# Changing a minibinder against FliW

The target was FliW, a flagellar assembly factor from Bacillota. Its binding site consisted mainly of strands and loops, with a little helix, and mixed hydrophobic side chains with polar and charged groups.

Target sequence: MEVISMKSDRQGSNKLSFPWGIPGLEDYRQFTLTLLEADSPYYCLRSTDRPEIGLLLVNPFVLFRDYEFDLAEEVVAQLKIADQGQVAVLCAVNTSRGLDLATVNLLAPIVINTQNFLAKQVILNDRRYSLRAPLKINRGVDREVG

Starting binder, 90 residues: ELTYEELAEKYGLPYDSELKKEIKEIKEFNPDLSNEEVIFIAFLVLTNKDPKRRRRPEKFKESLKKILEKYDEFEKSSGYFAGPFFIFSQ

In silico complex, binder last:
């Protein structure tokens, strides 16, 4: 029943489906992604059911030049990724302690297939990346050990 | 309805051969999308592919600060908590 409904829906390109949910927001599976400001690397991801609930996201490659990771084969299959050109990556931003102390979740990127609008928050098994990477430390310099 | 060229200006994208190629590919696979939906996908894909456009963190931090102040004012004026921790952080 769900599969038929999802296949027949004419969802907009800025509406993302999270079939596996988002940790902490597991009750919400459909989100609207909007650009926070013209030409900005920041996005707002809002639940379609409760638009007051959502996440602030950022394009991590703008801020962390060496940020890279391999997607597990399971994730590639789940998101039906056939080509790297189909993939966009955004990371959650935590501003709860103010912008000067803002952090980026590099350990759990949100991976988006831009052709079918499936998305998943993927937890990496990679010790290089922090759940709370400070914005100031990684201002486009190369990442070194440590 | 706005044209692709008008939408590209709105989003801050140059209306060049790279954007025109991306528009063609998106429409080919997604013929039912509106012009704005196509430009949004193009913006996401092209800026994610070329992060050099976003290499001035100070400029982006100031823009983010203004936007977050607007959301913070909403919470204060409405008297609501931001819900269960999710509107502006995780």
């Amino acid at each position: 029943m769900e599969v038929i409904s999802m296949k027949s829906d004419r969802q907009g390109s800025n509406k993302l489906s999270f079939p596996w949910g988002i940790p902490g927001l597991e009750d919400y599976r459909q989100f609207t992604l909007t650009l926070l400001e013209a030409d900005s690397p920041y996005y707002c991801l809002r639940s379609t059911d409760r638009p007051e609930i959502g996440l602030l996201l950022v394009n991590p490659f703008v801020l962390f030049r060496d940020y890279e990771f391999d997607l597990a084969e399971e994730v590639v299959a789940q998101l039906k990724i056939a080509d790297q050109g189909q993939v966009a990556v955004l990371c959650a931003v935590n501003t709860s302690r103010g912008l000067d102390l803002a952090t980026v979740n590099l350990l759990a990127p949100i991976v988006i297939n831009t052709q079918n609008f499936l998305a998943k928050q993927v937890i990496l098994n990679d010790r290089r990346y922090s759940l709370r990477a400070p914005l100031k430390i990684n201002r486009g310099v190369d990442r070194e050990v440590g | 309805e706005l044209t692709y060229e008008e939408l590209a200006e709105k989003y801050g994208l140059p209306y060049d051969s790279e954007l025109k190629k991306e528009i063609k590919e998106i429409k080919e696979f997604n013929p039912d999308l509106s012009n704005e939906e196509v430009i949004f996908i193009a913006f996401l894909v092209l800026t994610n592919k070329d992060p050099k456009r976003r290499r001035r963190p100070e400029k982006f931090k100031e823009s983010l600060k203004k936007i977050l102040e607007k959301y913070d004012e909403f919470e204060k004026s409405s008297g609501y908590f931001a819900g269960p921790f999710f509107i502006f952080s995780q």

All structures and binding outcomes here were computed, and none was measured. In each round, a script changed the baseline, meaning the best design so far.

At the start, binder helix 3 lay against target L35, Y43, A88 and L90, while helix 5 met target L36, Y42 and L99.

## Round 1: I87H

I87H produced weaker predicted binding, and the baseline stood. In helix 6, isoleucine had grazed target E52, I53 and L56; the more polar histidine met target G24 instead. The binder shifted and its helix 5 lost contact with target L63 and L99, which may explain the cost.

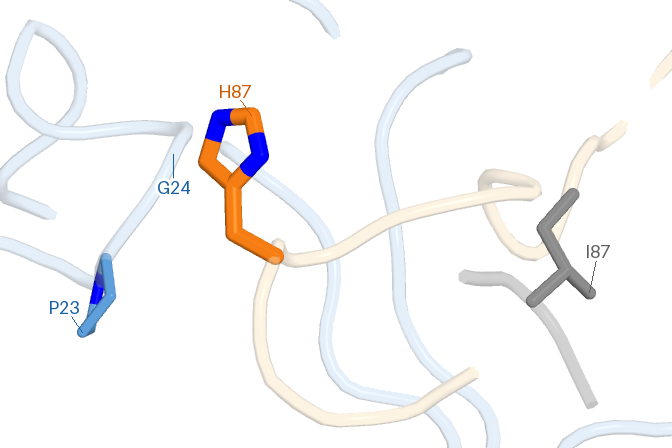
I87H near target P23 and G24, with the old binder overlaid on the new pose, the old side chain gray, the new orange and target residues blue. Only one of the repeated predictions is pictured each time, with dashes for its possible hydrogen bonds; the text follows the consensus of the predictions, so the two can differ.

## Round 2: F43Y

Following F43Y, the binder was predicted to bind more tightly, and it became the baseline. This helix 3 ring kept its packing against target L35, D39 and Y43 and added a hydrogen bond to the backbone of target S40. The pose also moved, but the hydroxyl probably suited this polar edge.

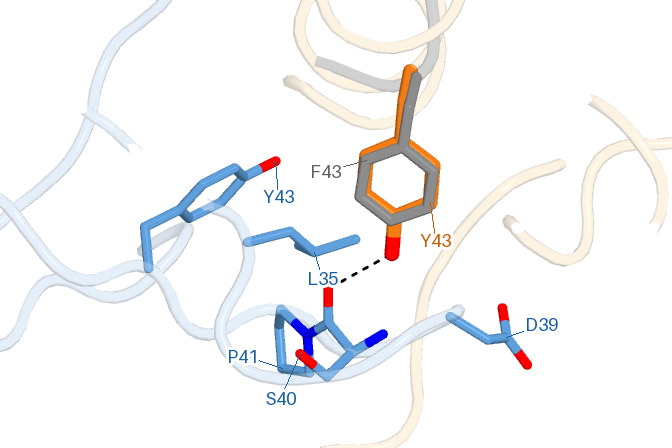
F43Y beside target L35, D39, S40, P41 and Y43.

## Round 3: F60Y

The F60Y variant gained predicted affinity and was carried forward. In helix 5, phenylalanine had lain along target E37 and D39 through Y42. Tyrosine kept target P41, reached V62 and made a backbone hydrogen bond with Y42. As the binder moved, its R53 replaced R55 in pairing with target D39, and its K70 paired with target E37. The benefit may have come from this repositioning.

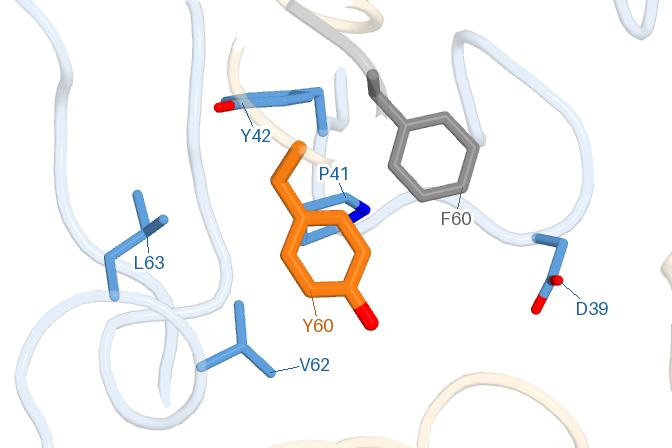
F60Y near target D39, P41, Y42, V62 and L63, with the old binder overlaid.

## Round 4: E58N, K65R, L68W, F85L

Together, these changes greatly reduced modelled binding and were dropped. Binder N58 newly reached target I137 and G140, and R65 kept target L99. Bulky W68 hydrogen-bonded to the backbone of target T95 but left L99, while L85 lost the former ring's packing on target I53. The binder's hydrogen bond to target Y42 and salt bridge to E37 also disappeared. No single change could be blamed.

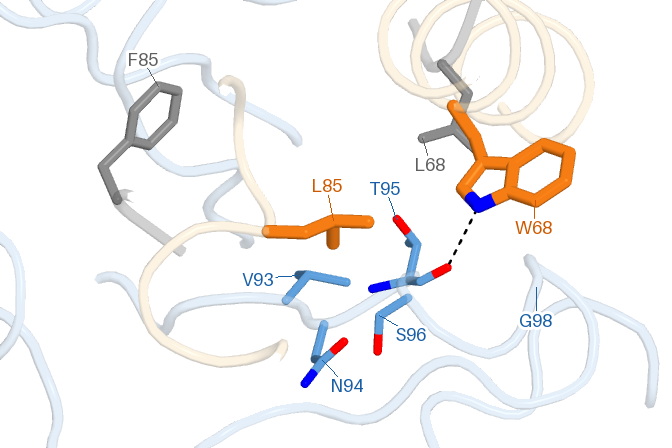
F85L and L68W near target V93, N94, T95, S96 and G98, with the old binder overlaid.

## Round 5: N48M

The outcome of N48M was a large predicted loss of binding, with no reliable placement of the binder, so it was rejected. The helix 3 asparagine had nestled against target F61, A88 and V89 and hydrogen-bonded to the V89 backbone. Methionine is longer and lacks the amide that probably anchored this spot.

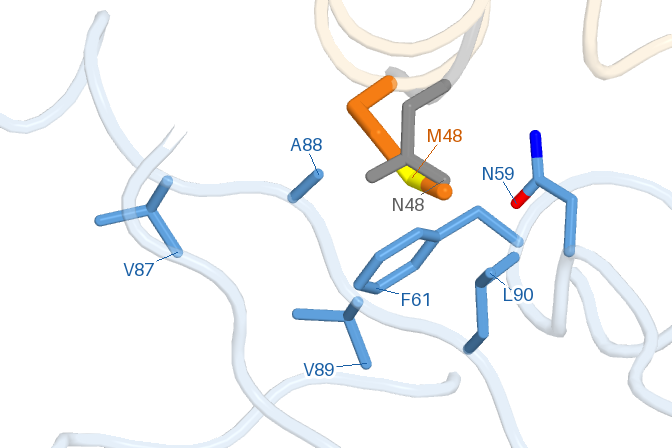
N48M among target N59, F61, V87, A88, V89 and L90.

## Round 6: E36L, F74L, F86L, Q90N

This combination produced far weaker predicted binding and was discarded without a trustworthy pose. Binder E36 had brushed target G12, F74 had no stable partner, and Q90 had met target L131. Binder F86, in helix 6, had covered target L55, L56, V93 and N94. Shrinking that ring was a plausible cause, though it was not tested alone.

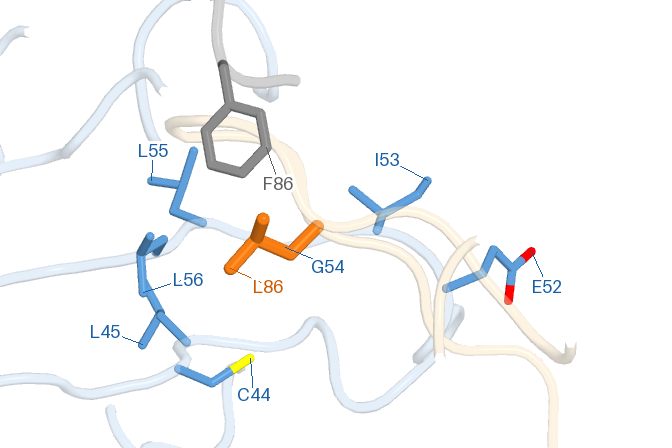
F86L near target C44, L45 and E52 through L56, with the variant overlaid on the earlier pose.

## Round 7: F40Y, I41H, S78Y, F85L

After these changes, the binder was expected to bind far less tightly, and the baseline stayed. No dependable complex emerged. In helix 3, F40 had contacted target N14, L33, T34, L35 and Y43, and I41 had met target N14 and F117. Added polarity there may have hurt, but the binder also changed at S78, which lacked a steady contact, and F85, which had met target I53.

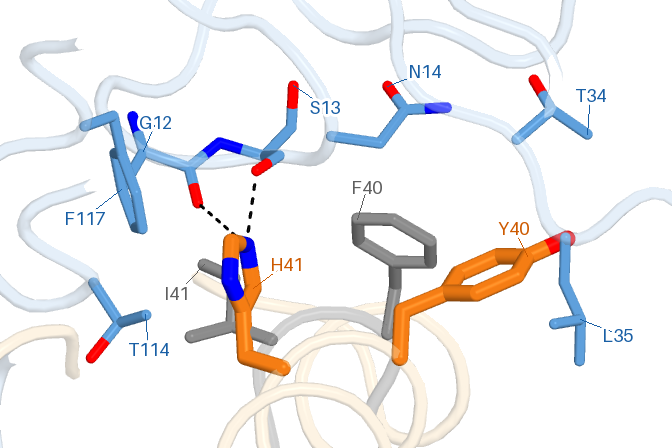
F40Y and I41H near target G12, S13, N14, T34, L35, T114 and F117.

## Round 8: D50N

The D50N variant roughly kept the baseline's predicted affinity and was not adopted. Neither loop residue touched the target consistently. With the charge removed, the pose shifted, and binder P51 took over from K49 against target F61, apparently part of an even trade.

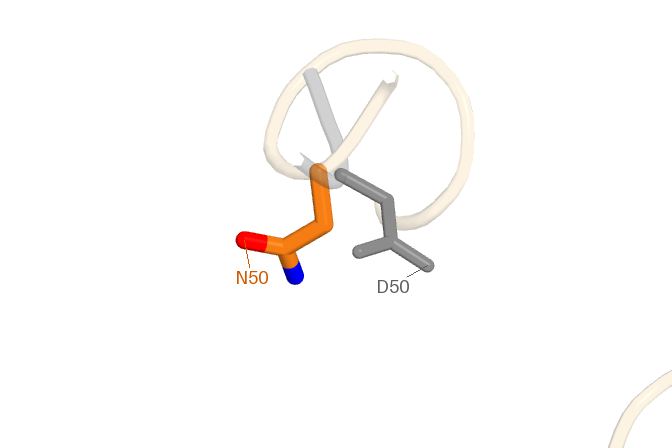
D50N, with no target residue close enough to draw.

## Round 9: E36G

E36G reduced modelled binding and was set aside. The helix 3 glutamate had only brushed target G12, and glycine only brushed Q11. Glycine's flexibility may have loosened the helix; farther along, binder K49 lost target F61.

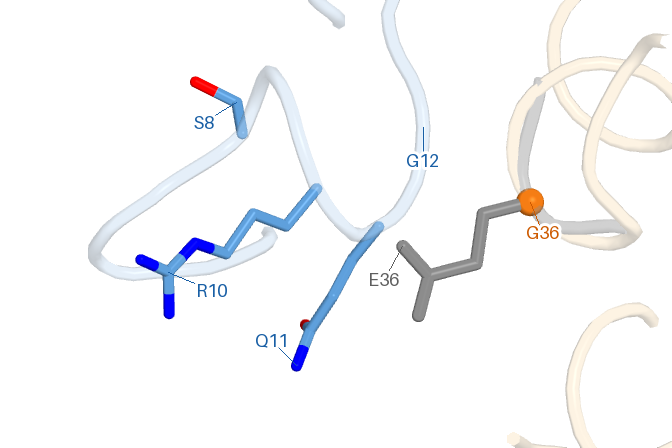
E36G near target S8, R10, Q11 and G12.

## Round 10: F74H

The outcome of F74H was a predicted loss of binding, leaving the baseline in place. The helix 5 phenylalanine had no steady target partner, and histidine merely grazed target M1, so local contacts explained little. The ring may have supported the binder's fold, since distant hydrogen bonds to target N59 and V87 disappeared.

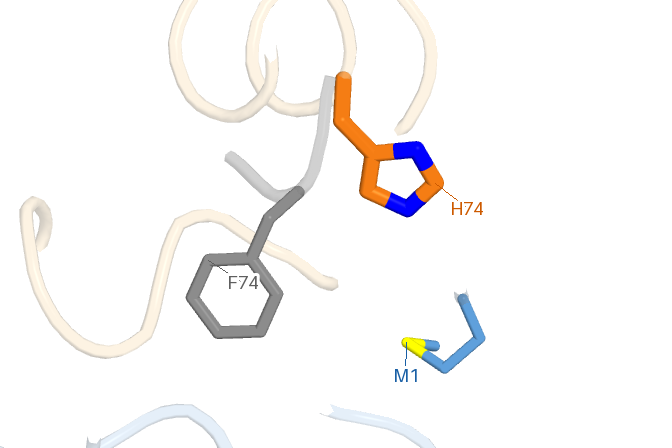
F74H near target M1, with the old binder overlaid.

## Round 11: L44H

L44H produced much weaker predicted binding, with no credible pose, and was rejected. The helix 3 leucine had sat against target Y43, A88 and L90. This hydrophobic patch probably could not accommodate histidine's flat ring or satisfy its polar nitrogens.

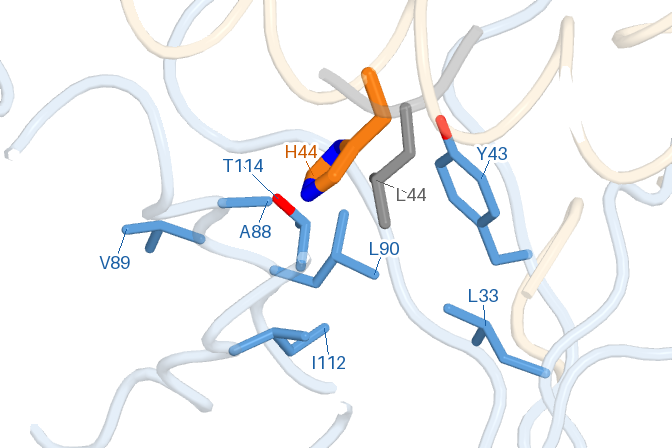
L44H among target L33, Y43, A88, V89, L90, I112 and T114, with the variant overlaid on the earlier pose.

## Round 12: E36D

Following E36D, the binder was predicted to bind about as tightly as the baseline, which was retained. Where glutamate had brushed target G12, aspartate hydrogen-bonded to its backbone, without a clear benefit. Given the glycine result, this position seemed to prefer having a side chain, with either acid serving.

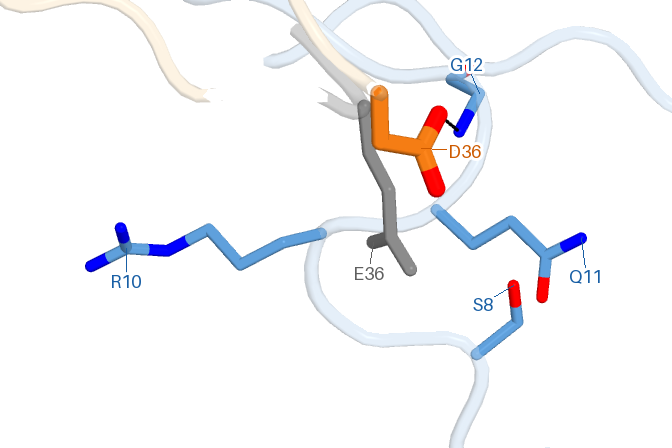
E36D near target S8, R10, Q11 and G12.

## Round 13: F29Y

The F29Y variant kept about the same predicted affinity and was not carried forward. Both rings, in helix 2, rested against target Q115. Unlike the hydroxyl added at binder position 43, this one found no hydrogen-bonding partner on the target.

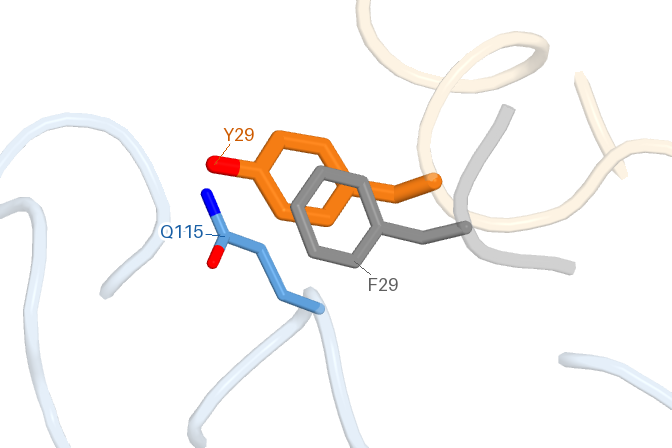
F29Y beside target Q115.

## Round 14: L33K, R55L, Y60L, I67L

These changes lowered modelled binding and were dropped. Binder K33 gained a hydrogen bond to target N14, and L55 newly met target P41. Binder L60 kept the backbone bond to target Y42 but traded V62 for L63, while L67 left target E37 and Y42 for M6 and L56. Lost bonds to target N59 and E37 may have outweighed the gains, but the changes could not be separated.

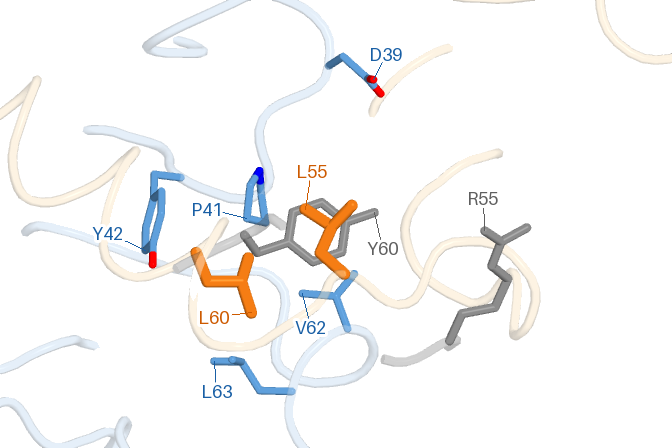
Y60L and R55L near target D39, P41, Y42, V62 and L63.

## Round 15: E5K, L64F, K66R, P84F

The outcome of this set was a predicted gain in binding, and all four changes entered the baseline. In helix 5, L64 had touched target Y42, L99 and I137; the larger phenylalanine spanned target Y42, V93, L99, A102 and L135. Binder R66, where lysine had no steady partner, replaced K70 in a salt bridge with target E37. Binder positions 5 and 84 had no stable contacts before or after. Fuller hydrophobic packing was a plausible reason, though no change was isolated.

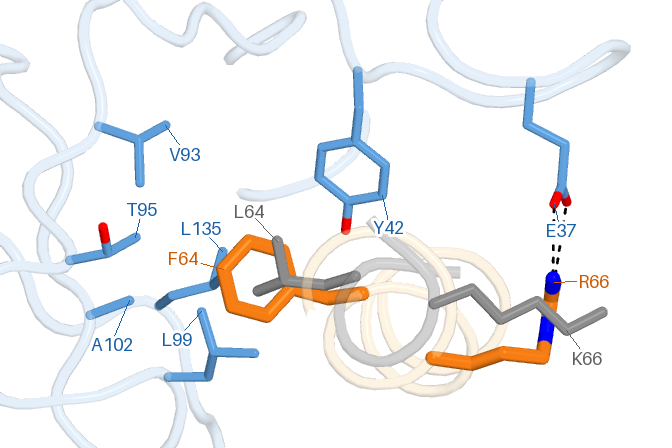
L64F and K66R among target E37, Y42, V93, T95, L99, A102 and L135.

## Round 16: A82F

A82F produced weaker predicted binding and was not kept. The helix 6 alanine had no steady contact, whereas phenylalanine pressed on target E52, an acidic partner probably ill suited to the ring. Elsewhere, binder L44 lost target T114 and K49 lost target F61.

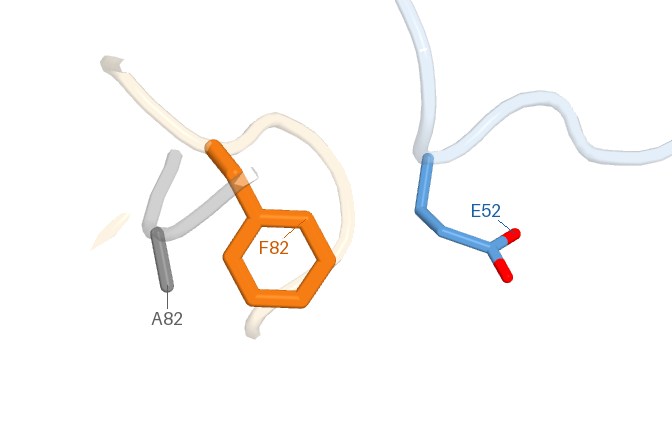
A82F beside target E52.

## Round 17: I41R, R54E, E58W, Y71R

Following these changes, the binder was expected to bind far less tightly, and the baseline stood. Binder R41 added hydrogen bonds to target N14, T114 and Q115, and W58 grazed target D39. However, reversing the charge at binder position 54 removed hydrogen bonds to the backbone of target F61, R65 and Y67. Binder R71 also lost tyrosine's packing on target L36 and C44 and its bond to R46. Either loss could have contributed.

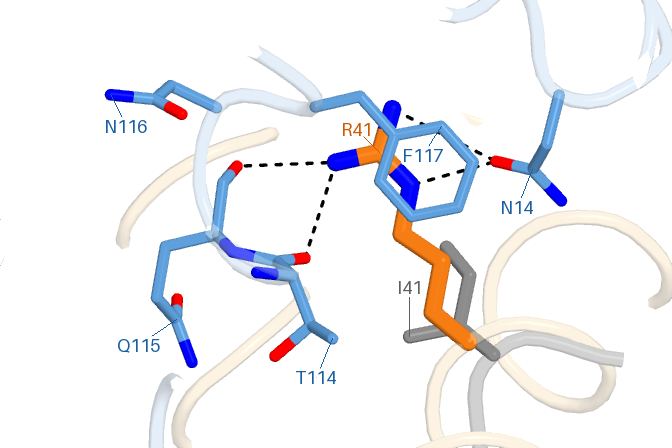
I41R near target N14, T114, Q115, N116 and F117.

## Round 18: E75R

The E75R variant lost much predicted affinity and was rejected. The helix 5 glutamate had formed a salt bridge with target R46, whereas arginine only grazed target T95 in a shifted pose. Replacing an attraction with a like charge probably explained the loss.

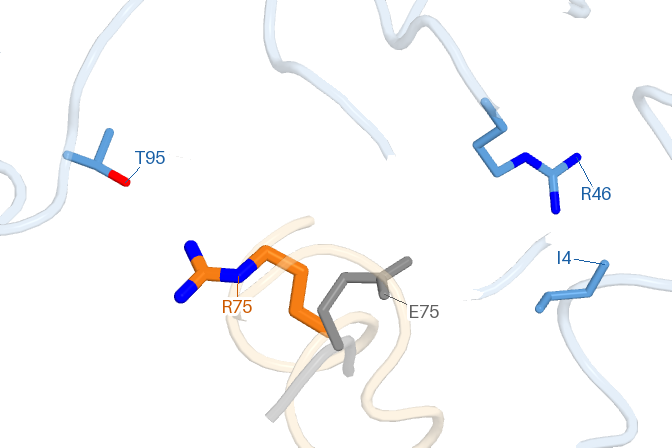
E75R near target I4, R46 and T95.

## The final design

The best design came from round 15 and carried E5K, F43Y, F60Y, L64F, K66R and P84F. Its interface was modelled confidently, and it was predicted to bind far better than the start.

Final sequence: ELTYKELAEKYGLPYDSELKKEIKEIKEFNPDLSNEEVIFIAYLVLTNKDPKRRRRPEKYKESFKRILEKYDEFEKSSGYFAGFFFIFSQ

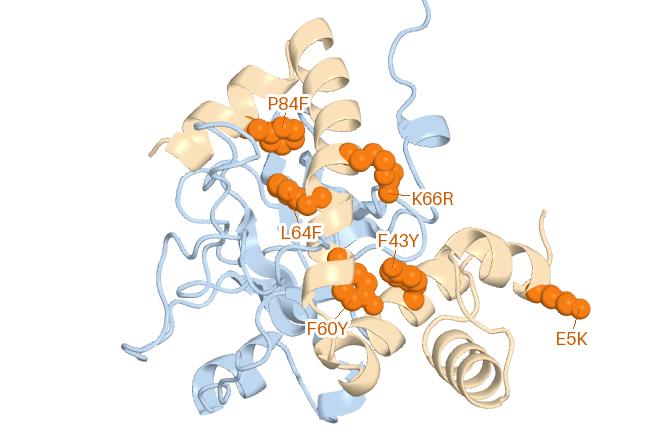
The final complex, with the target pale blue, the binder pale orange and side chains that differ from the start as orange spheres.

## What FliW wants from a binder

The predictions favored an interface carried by binder helices 3 and 5. In helix 3, they favored leucine at 44 against target Y43, A88 and L90, asparagine at 48 for the target V89 backbone, and tyrosine at 43 for the target S40 backbone. In helix 5, they favored tyrosine at 60 near target P41 and V62, and glutamate at 75 opposite target R46.

Evidence from combined changes was less certain, but supported hydrophobic side chains at binder positions 40 and 41, phenylalanine at 64, tyrosine at 71, and arginine at 54 and 66.

The predictions argued against histidine at binder positions 44, 74 and 87, methionine at 48, glycine at 36, phenylalanine at 82 and arginine at 75. New contacts alone did not ensure better predicted binding, especially when established ones were lost.